# A nanobody against an HTH lysR-type domain-containing protein

The surface that the nanobody covered on its target, an HTH lysR-type domain-containing protein, was built from helices, short strands and connecting loops, with nonpolar side chains lying among acidic and basic ones. Every structure and effect on binding described here came from computation, not experiment.

Target sequence: MRHLAAFVALCEEGTYTRAATRLHLTQPSLSRTVQDLERVLDTELVVRGTRGPELTVDGHEFLARARRILTDLTALRNDLGGRAEVRLGFAWLLPSDWFAGVRA

Starting nanobody: EVQLVESGGGLVQPGGSLRLSCAASGRTSSTKLLGWFRQAPGKGRELVASILSSSDGAYYPDSVEGRFTISRDNAKRMVYLQMNSLRAEDTAVYYCAADPRISLRDNWDYWGQGTQVTVSS

Modelled complex:
């Protein structure tokens, strides 16, 4: 959830600085969190552009799914009194075939 | 070098529907991202839908998710925004936009002139 939230915040805010402020993180910490997500997915999502960060094609396609997952997790947490978020998320959010099965 | 012309704006009652169209001309093959922005009086410009030119991947912010649908017809060089369940807060000037990059901000390269959408009883 933390890594997805970092990526979505970057995309919605448009800069690392604004996204870091929104999440109460430093810019280097946010940048590292997004890079960790890319490493786990073995996929580039964000690239440096001349006008700031830009998405790859994979990044744009992932954004819609990531936002949907975060919305659903927030709804589930509210339904369960806020307890479900921390331990269920990683394996539930990204199916194991998604991690292993991003196969060409 | 890309020109965008919106149409389909107008006055509609709350709960109603409206379909915006955007005709693109020029070097449209160089664009990667197509989308719609809106700007309400006294507010900044906000993205309401984006779609890749090469796939059906679309993105919507929470404020319009489930109510708005972006689509495109590459053969006709058209981009569409279907707006359903309209609310007073959807009142804005709507802009078609396109960019040769997949930009995260409102600094896209190409913009239409805008079409007014007014939701009022």
């Amino acid at each position: 959830m933390r890594h997805l939230a970092a990526f979505v915040a970057l995309c919605e805010e448009g800069t690392y600085t604004r996204a870091a402020t929104r999440l109460h993180l430093t810019q280097p910490s946010l940048s590292r969190t997004v890079q960790d997500l890319e490493r786990v997915l073995d996929t580039e999502l964000v690239v440096r552009g001349t006008r700031g960060p830009e998405l790859t094609v994979d990044g744009h396609e992932f954004l819609a799914r990531a936002r949907r997952i975060l919305t659903d997790l927030t709804a589930l947490r509210n339904d369960l009194g806020g307890r479900a978020e921390v331990r269920l998320g990683f394996a539930w959010l990204l199916p194991s075939d998604w991690f292993a099965g991003v196969r060409a | 070098e890309v020109q965008l012309v919106e149409s389909g704006g107008g006055l509609v009652q709350p709960g109603g529907s409206l379909r915006l169209s955007c005709a693109a001309s020029g070097r449209t093959s160089s664009t990667k991202l197509l989308g719609w922005f809106r700007q309400a009086p006294g507010k900044g410009r906000e993205l309401v839908a984006s779609i890749l030119s090469s796939s059906d991947g679309a993105y919507y912010p929470d404020s319009v998710e489930g109510r708005f649908t972006i689509s495109r017809d590459n053969a006709k060089r058209m981009v569409y925004l279907q707006m359903n369940s309209l609310r007073a807060e959807d009142t804005a000037v709507y802009y078609c936009a396109a960019d040769p990059r997949i930009s995260l901000r409102d600094n896209w390269d190409y913009w239409g002139q805008g079409t007014q959408v007014t939701v009022s009883s």

Residues are numbered sequentially along each chain, not by an antibody scheme. Each mutant was made from, and compared with, the best design so far, called the baseline.

## L104N

L104, in the binder's CDR3 loop, lay against target L10, C11, P53 and L55. The binder bearing L104N was predicted to underperform the baseline by far. It could not be placed reliably on the target, perhaps because a polar amide suited this nonpolar patch poorly.

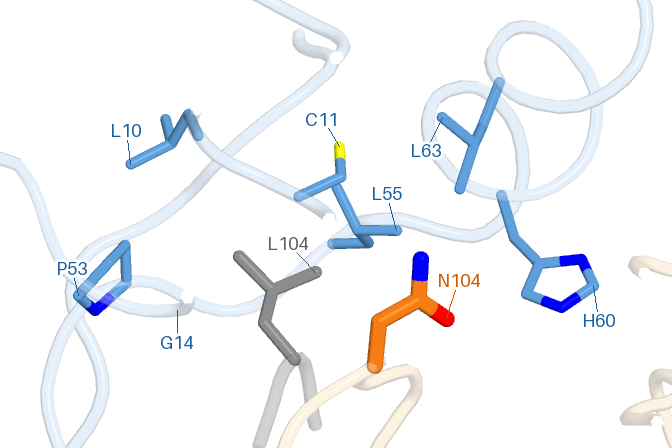
L104N, with the old side chain gray, the new one orange, and target residues including L10, C11, P53 and L55 blue. Dashes in these pictures mark polar contacts in a single prediction; the text follows the consensus of the predictions, so the two can differ.

## S50G

In CDR2, S50 formed a hydrogen bond with target H60. S50G weakened the modelled interaction. The binding geometry became uncertain, plausibly for want of the hydroxyl that had held the histidine.

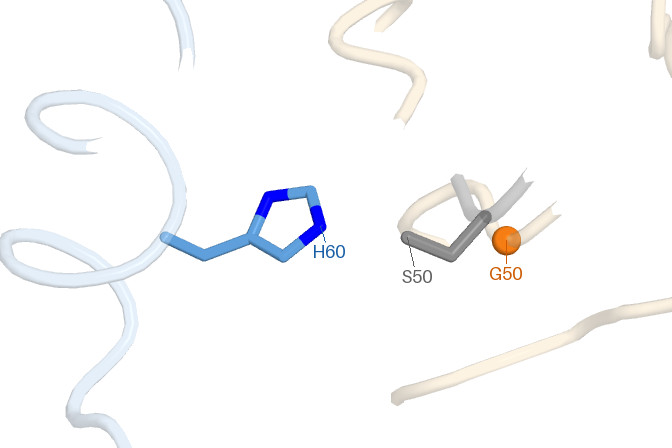
S50G beside target H60.

## G57P

G57 of CDR2 only grazed target H60. Swapping in proline left a much stronger predicted binder, which became the baseline. P57 and binder S55 both rested against target E61, while framework D62 gained packing with target R67 and a hydrogen bond to target T71. Proline may have stiffened the loop in a favorable shape.

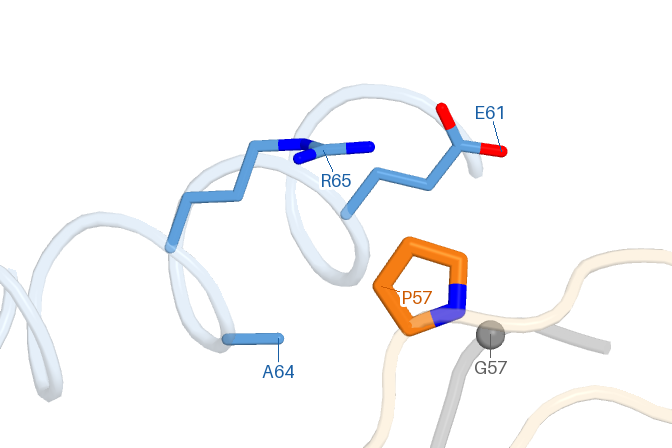
G57P with target E61, A64 and R65.

## D109P

D109 of CDR3 formed a salt bridge with target R51. Following D109P, the complex showed impaired computed binding. Proline scarcely reached the arginine, and the missing charge pair was the likely cost.

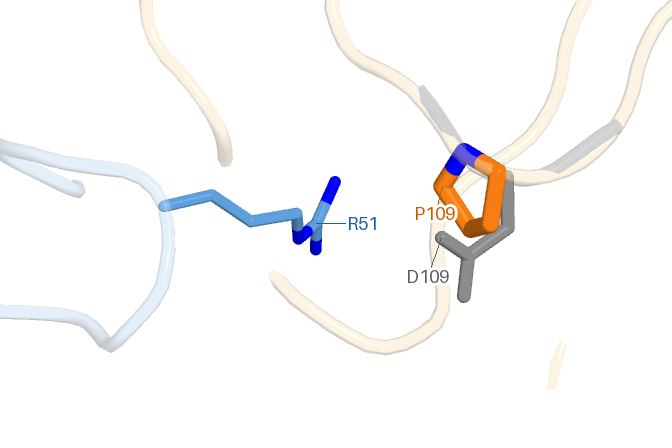
D109P beside target R51.

## A58G

A58 in CDR2 made only glancing contact with target A64 and R68. The A58G mutant fell far short of the baseline in the predictions. No dependable pose emerged. Such marginal contacts did not explain the loss, though glycine may have loosened the backbone.

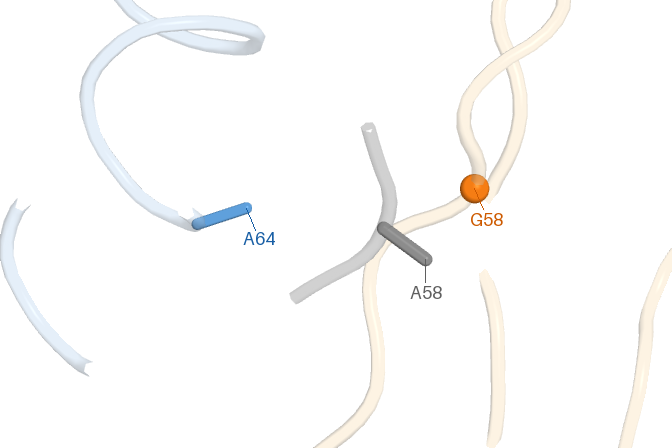
A58G beside target A64.

## D99N

D99 of CDR3 was also paired with target R51. D99N greatly weakened the predicted interaction, and the binder's placement became doubtful. Asparagine keeps roughly the shape of aspartate, which suggested that the negative charge mattered.

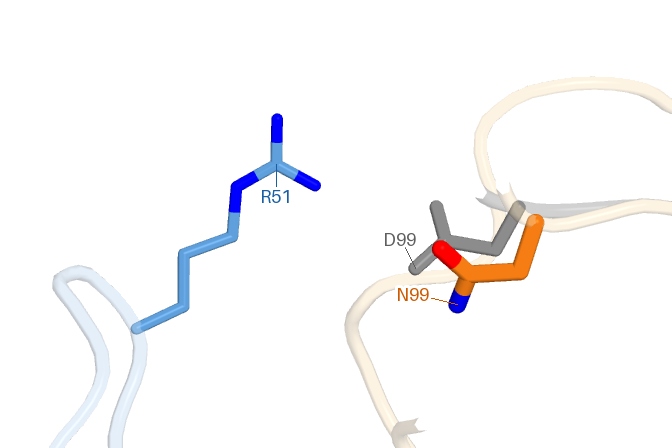
D99N beside target R51.

## S55R

S55 in CDR2 touched target E61 and hydrogen-bonded to it. Introducing arginine gave a stronger predicted binder, and S55R joined G57P in the baseline. R55 lay against target V57 and formed salt bridges with target D58 and E61, while binder L33 regained contact with target H60. A long, positive side chain apparently complemented this acidic patch.

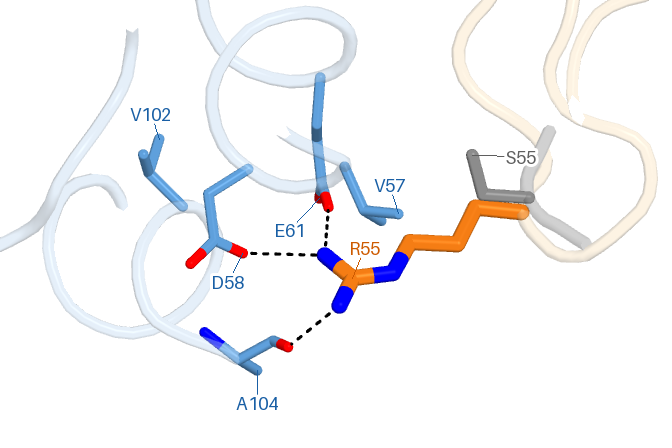
S55R with target V57, D58 and E61.

## Y59Q

Y59 of CDR2 hydrogen-bonded to target E12 and covered target L63, A64 and R67. Following Y59Q, modelled binding was severely impaired. The mutant had no well-defined pose. Glutamine can form hydrogen bonds, but probably could not replace the ring's broad surface.

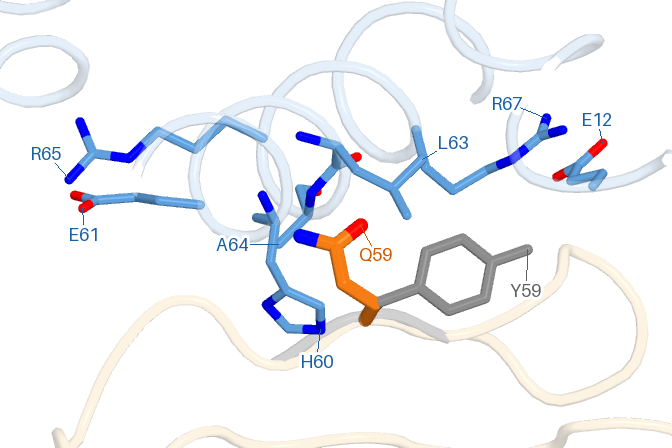
Y59Q, overlaid on the baseline pose, with target E12, L63, A64 and R67.

## L104Y

Binder L104 now sat against target C11, G14, P53 and L55. The binder bearing L104Y performed far below the baseline in the calculation. Its orientation was unresolved, and tyrosine may have been too long and too polar at its tip for this site.

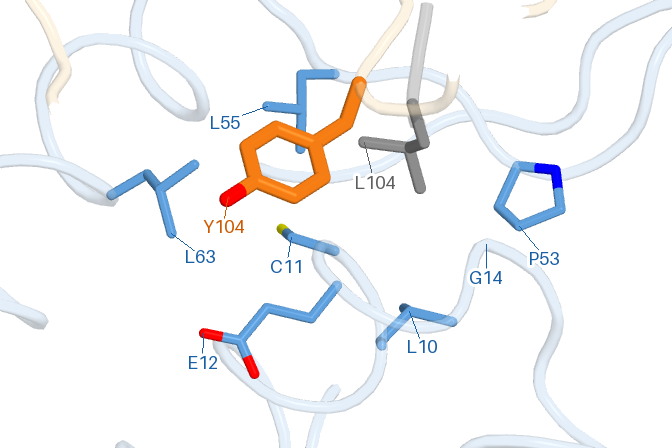
L104Y among target L10, C11, G14, P53 and L55.

## Y59G

This substitution removed the binder side chain that spanned target E12, L63, A64 and R67. Y59G sharply weakened the computed interaction. No credible complex was found, consistent with losing both the packing and the hydrogen bond.

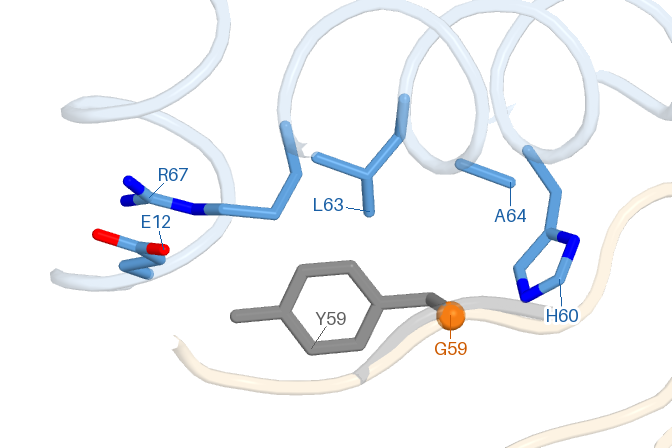
Y59G, overlaid on the baseline pose, with target E12, L63, A64 and R67.

## L104F

Phenylalanine replaced the binder leucine that touched target C11, G14, P53 and L55. The swap left a weaker predicted binder, though the loss was smaller than with asparagine or tyrosine. F104 kept those neighbors and added target L10 and E54, so wider contact did not mean a better fit. The site seemed to favor leucine's shape as well as its nonpolar character.

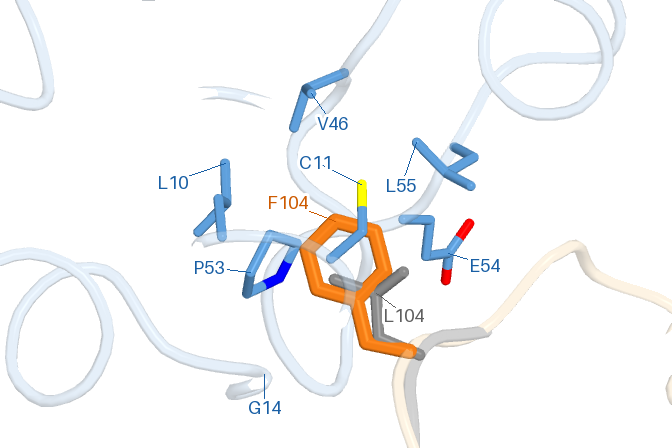
L104F among target L10, C11, G14, P53, E54 and L55.

## R101Q

R101 of CDR3 lay along target E54 in a salt bridge, close to the like charge of target R51. After R101Q, the complex showed much poorer predicted binding and no settled geometry. The salt bridge had presumably been worth more than any repulsion cost.

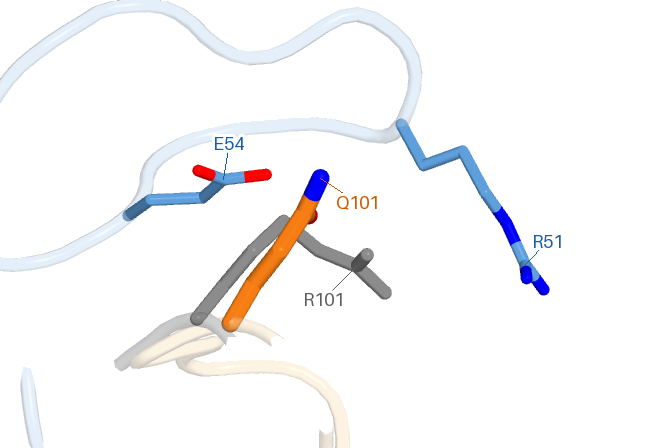
R101Q with target R51 and E54.

## Y59S

Serine put a much shorter hydroxyl-bearing side chain where binder Y59 had met target E12, L63, A64 and R67. The mutant was computed to trail the baseline by a wide margin. Its contacts could not be assigned, but serine was probably too short to reach E12 or cover the helix.

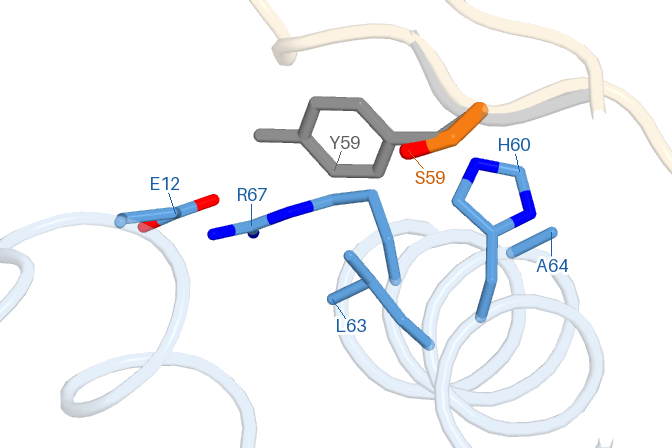
Y59S, overlaid on the baseline pose, with target E12, L63, A64 and R67.

## R101Y

A neutral aromatic residue replaced binder R101, the ionic partner of target E54. R101Y greatly weakened the modelled interaction. Y101 still touched E54 but made no salt bridge, and binder L33 and R105 lost contact with target H60 and E13, respectively. Bulk appeared to be no substitute for charge.

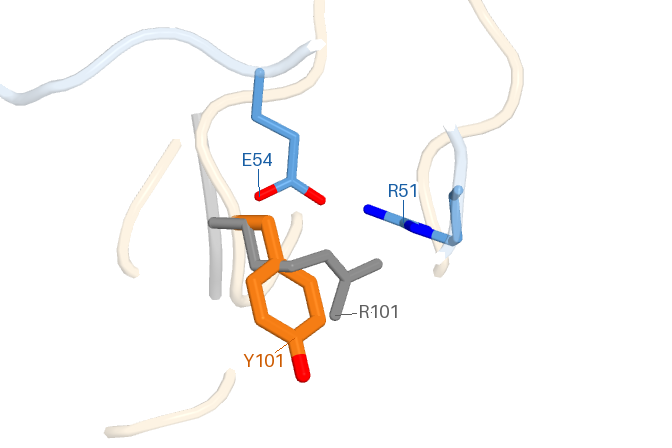
R101Y with target R51 and E54.

## Y59A

Binder Y59, in contact with target E12, L63, A64 and R67, was trimmed to a methyl group. Swapping in alanine left a far weaker predicted binder with no trustworthy pose. Together with glutamine, glycine and serine, this pointed to a need for tyrosine's size and reach, although no mutant separated the ring from its hydroxyl.

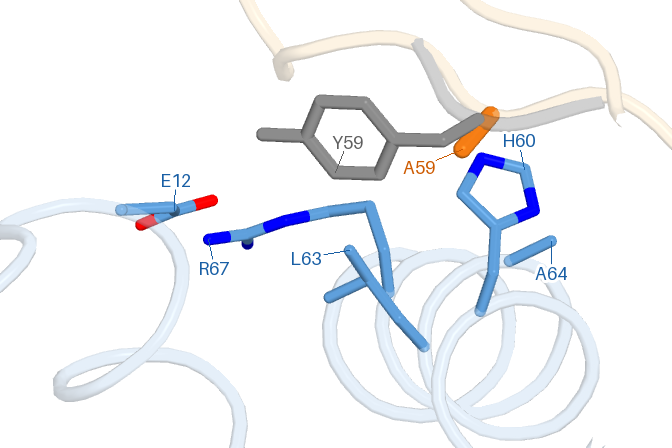
Y59A, overlaid on the baseline pose, with target E12, L63, A64 and R67.

## R55V

Binder R55 bridged target D58 and E61 and leaned on target V57. Following R55V, computed binding dropped steeply. Valine touched only E61, and binder L33, I102 and R105 lost contact with target H60, T56 and E13, respectively. Unlike serine or arginine, valine offered the acidic patch no polar partner, a likely reason for the loss.

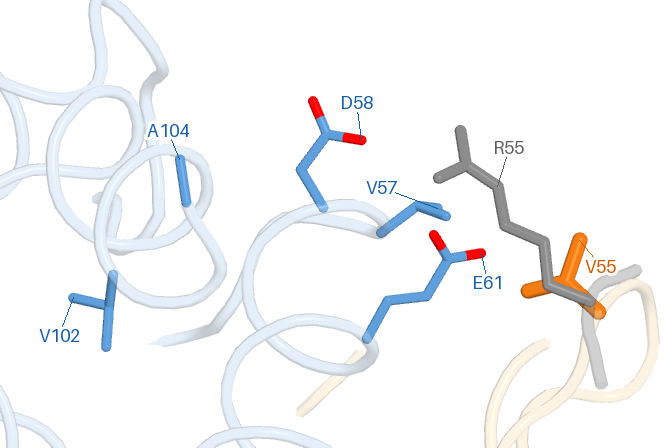
R55V with target V57, D58 and E61.

## R101E

This substitution reversed the charge of binder R101, which paired with target E54 near target R51. The binder bearing R101E was predicted to fare far worse than the baseline, and its position was indeterminate. Glutamate might in principle have paired with R51, but every replacement here suggested that complementing E54 mattered more.

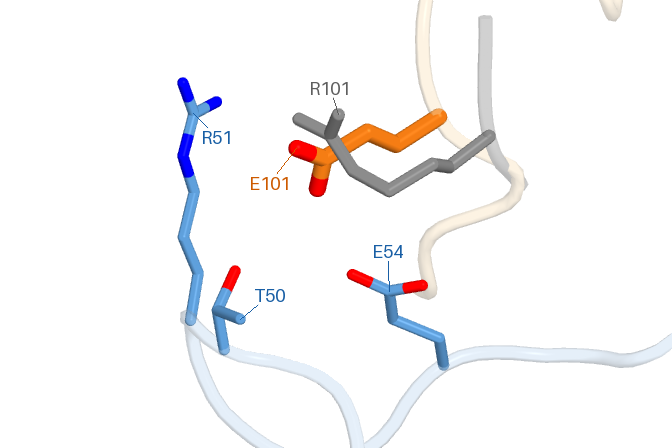
R101E with target T50, R51 and E54.

## S103R

S103 of CDR3 only brushed target E54. S103R strengthened the predicted interaction and was carried into the baseline. R103 lay against target R51 and E54 and formed a salt bridge with the latter. That pairing apparently outweighed both the nearby positive charge of R51 and a lost contact between binder R105 and target E13.

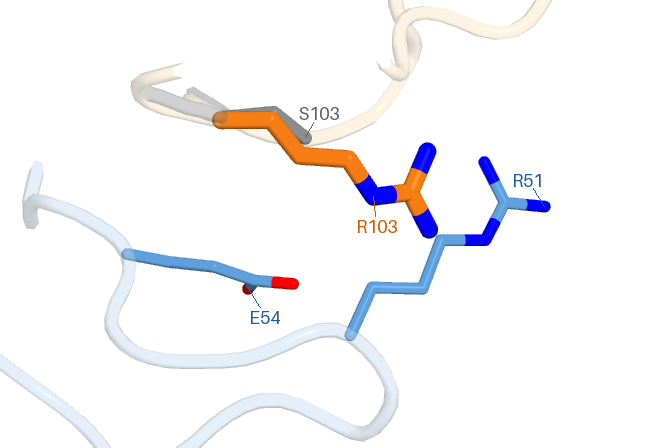
S103R with target R51 and E54.

## L52T

L52 in CDR2 rested on target V57 and H60. Exchanging it for threonine left a much weaker predicted binder. No convincing pose remained, possibly because the shorter, more polar side chain could not fill the same space.

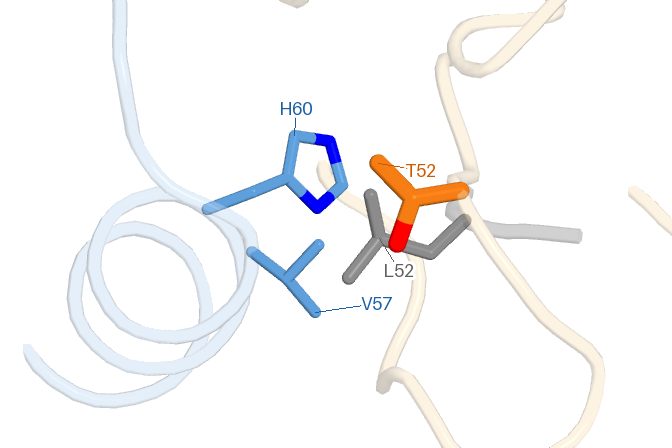
L52T with target V57 and H60.

## The design with S55R, G57P and S103R

The best design overall carried S55R, G57P and S103R. It was predicted to bind far better than the starting nanobody, and its interface was modelled with confidence.

Final nanobody: EVQLVESGGGLVQPGGSLRLSCAASGRTSSTKLLGWFRQAPGKGRELVASILSSRDPAYYPDSVEGRFTISRDNAKRMVYLQMNSLRAEDTAVYYCAADPRIRLRDNWDYWGQGTQVTVSS

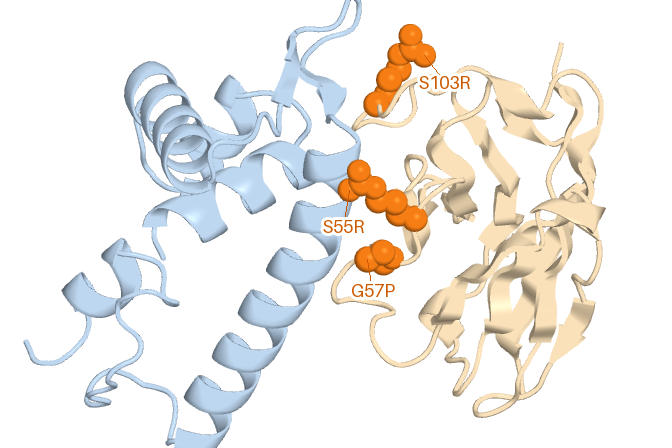
The whole final complex, with the target pale blue, the binder pale orange, and the side chains changed by S55R, G57P and S103R as orange spheres.

## What this target wants from a binder

The predictions favored binder arginines facing the target's acidic residues: R55 against D58 and E61, and R101 and R103 against E54. They also favored keeping binder D99 and D109, which began as partners of target R51, although only D109 showed that salt bridge in the final model.

For packing, they favored binder L104 on the patch around target C11, P53 and L55, binder L52 on target V57 and H60, and binder Y59 across target L63, A64 and R67, within reach of E12. Binder S50 supplied a hydrogen bond to target H60, and proline was preferred to glycine at binder position 57. Binder I102 formed a backbone hydrogen bond with target L55, but was never varied.

The predictions disfavored removing or reversing the paired charges, shrinking binder L52 or Y59, placing polar or aromatic side chains at binder position 104, and introducing glycine at binder positions 50, 58 or 59.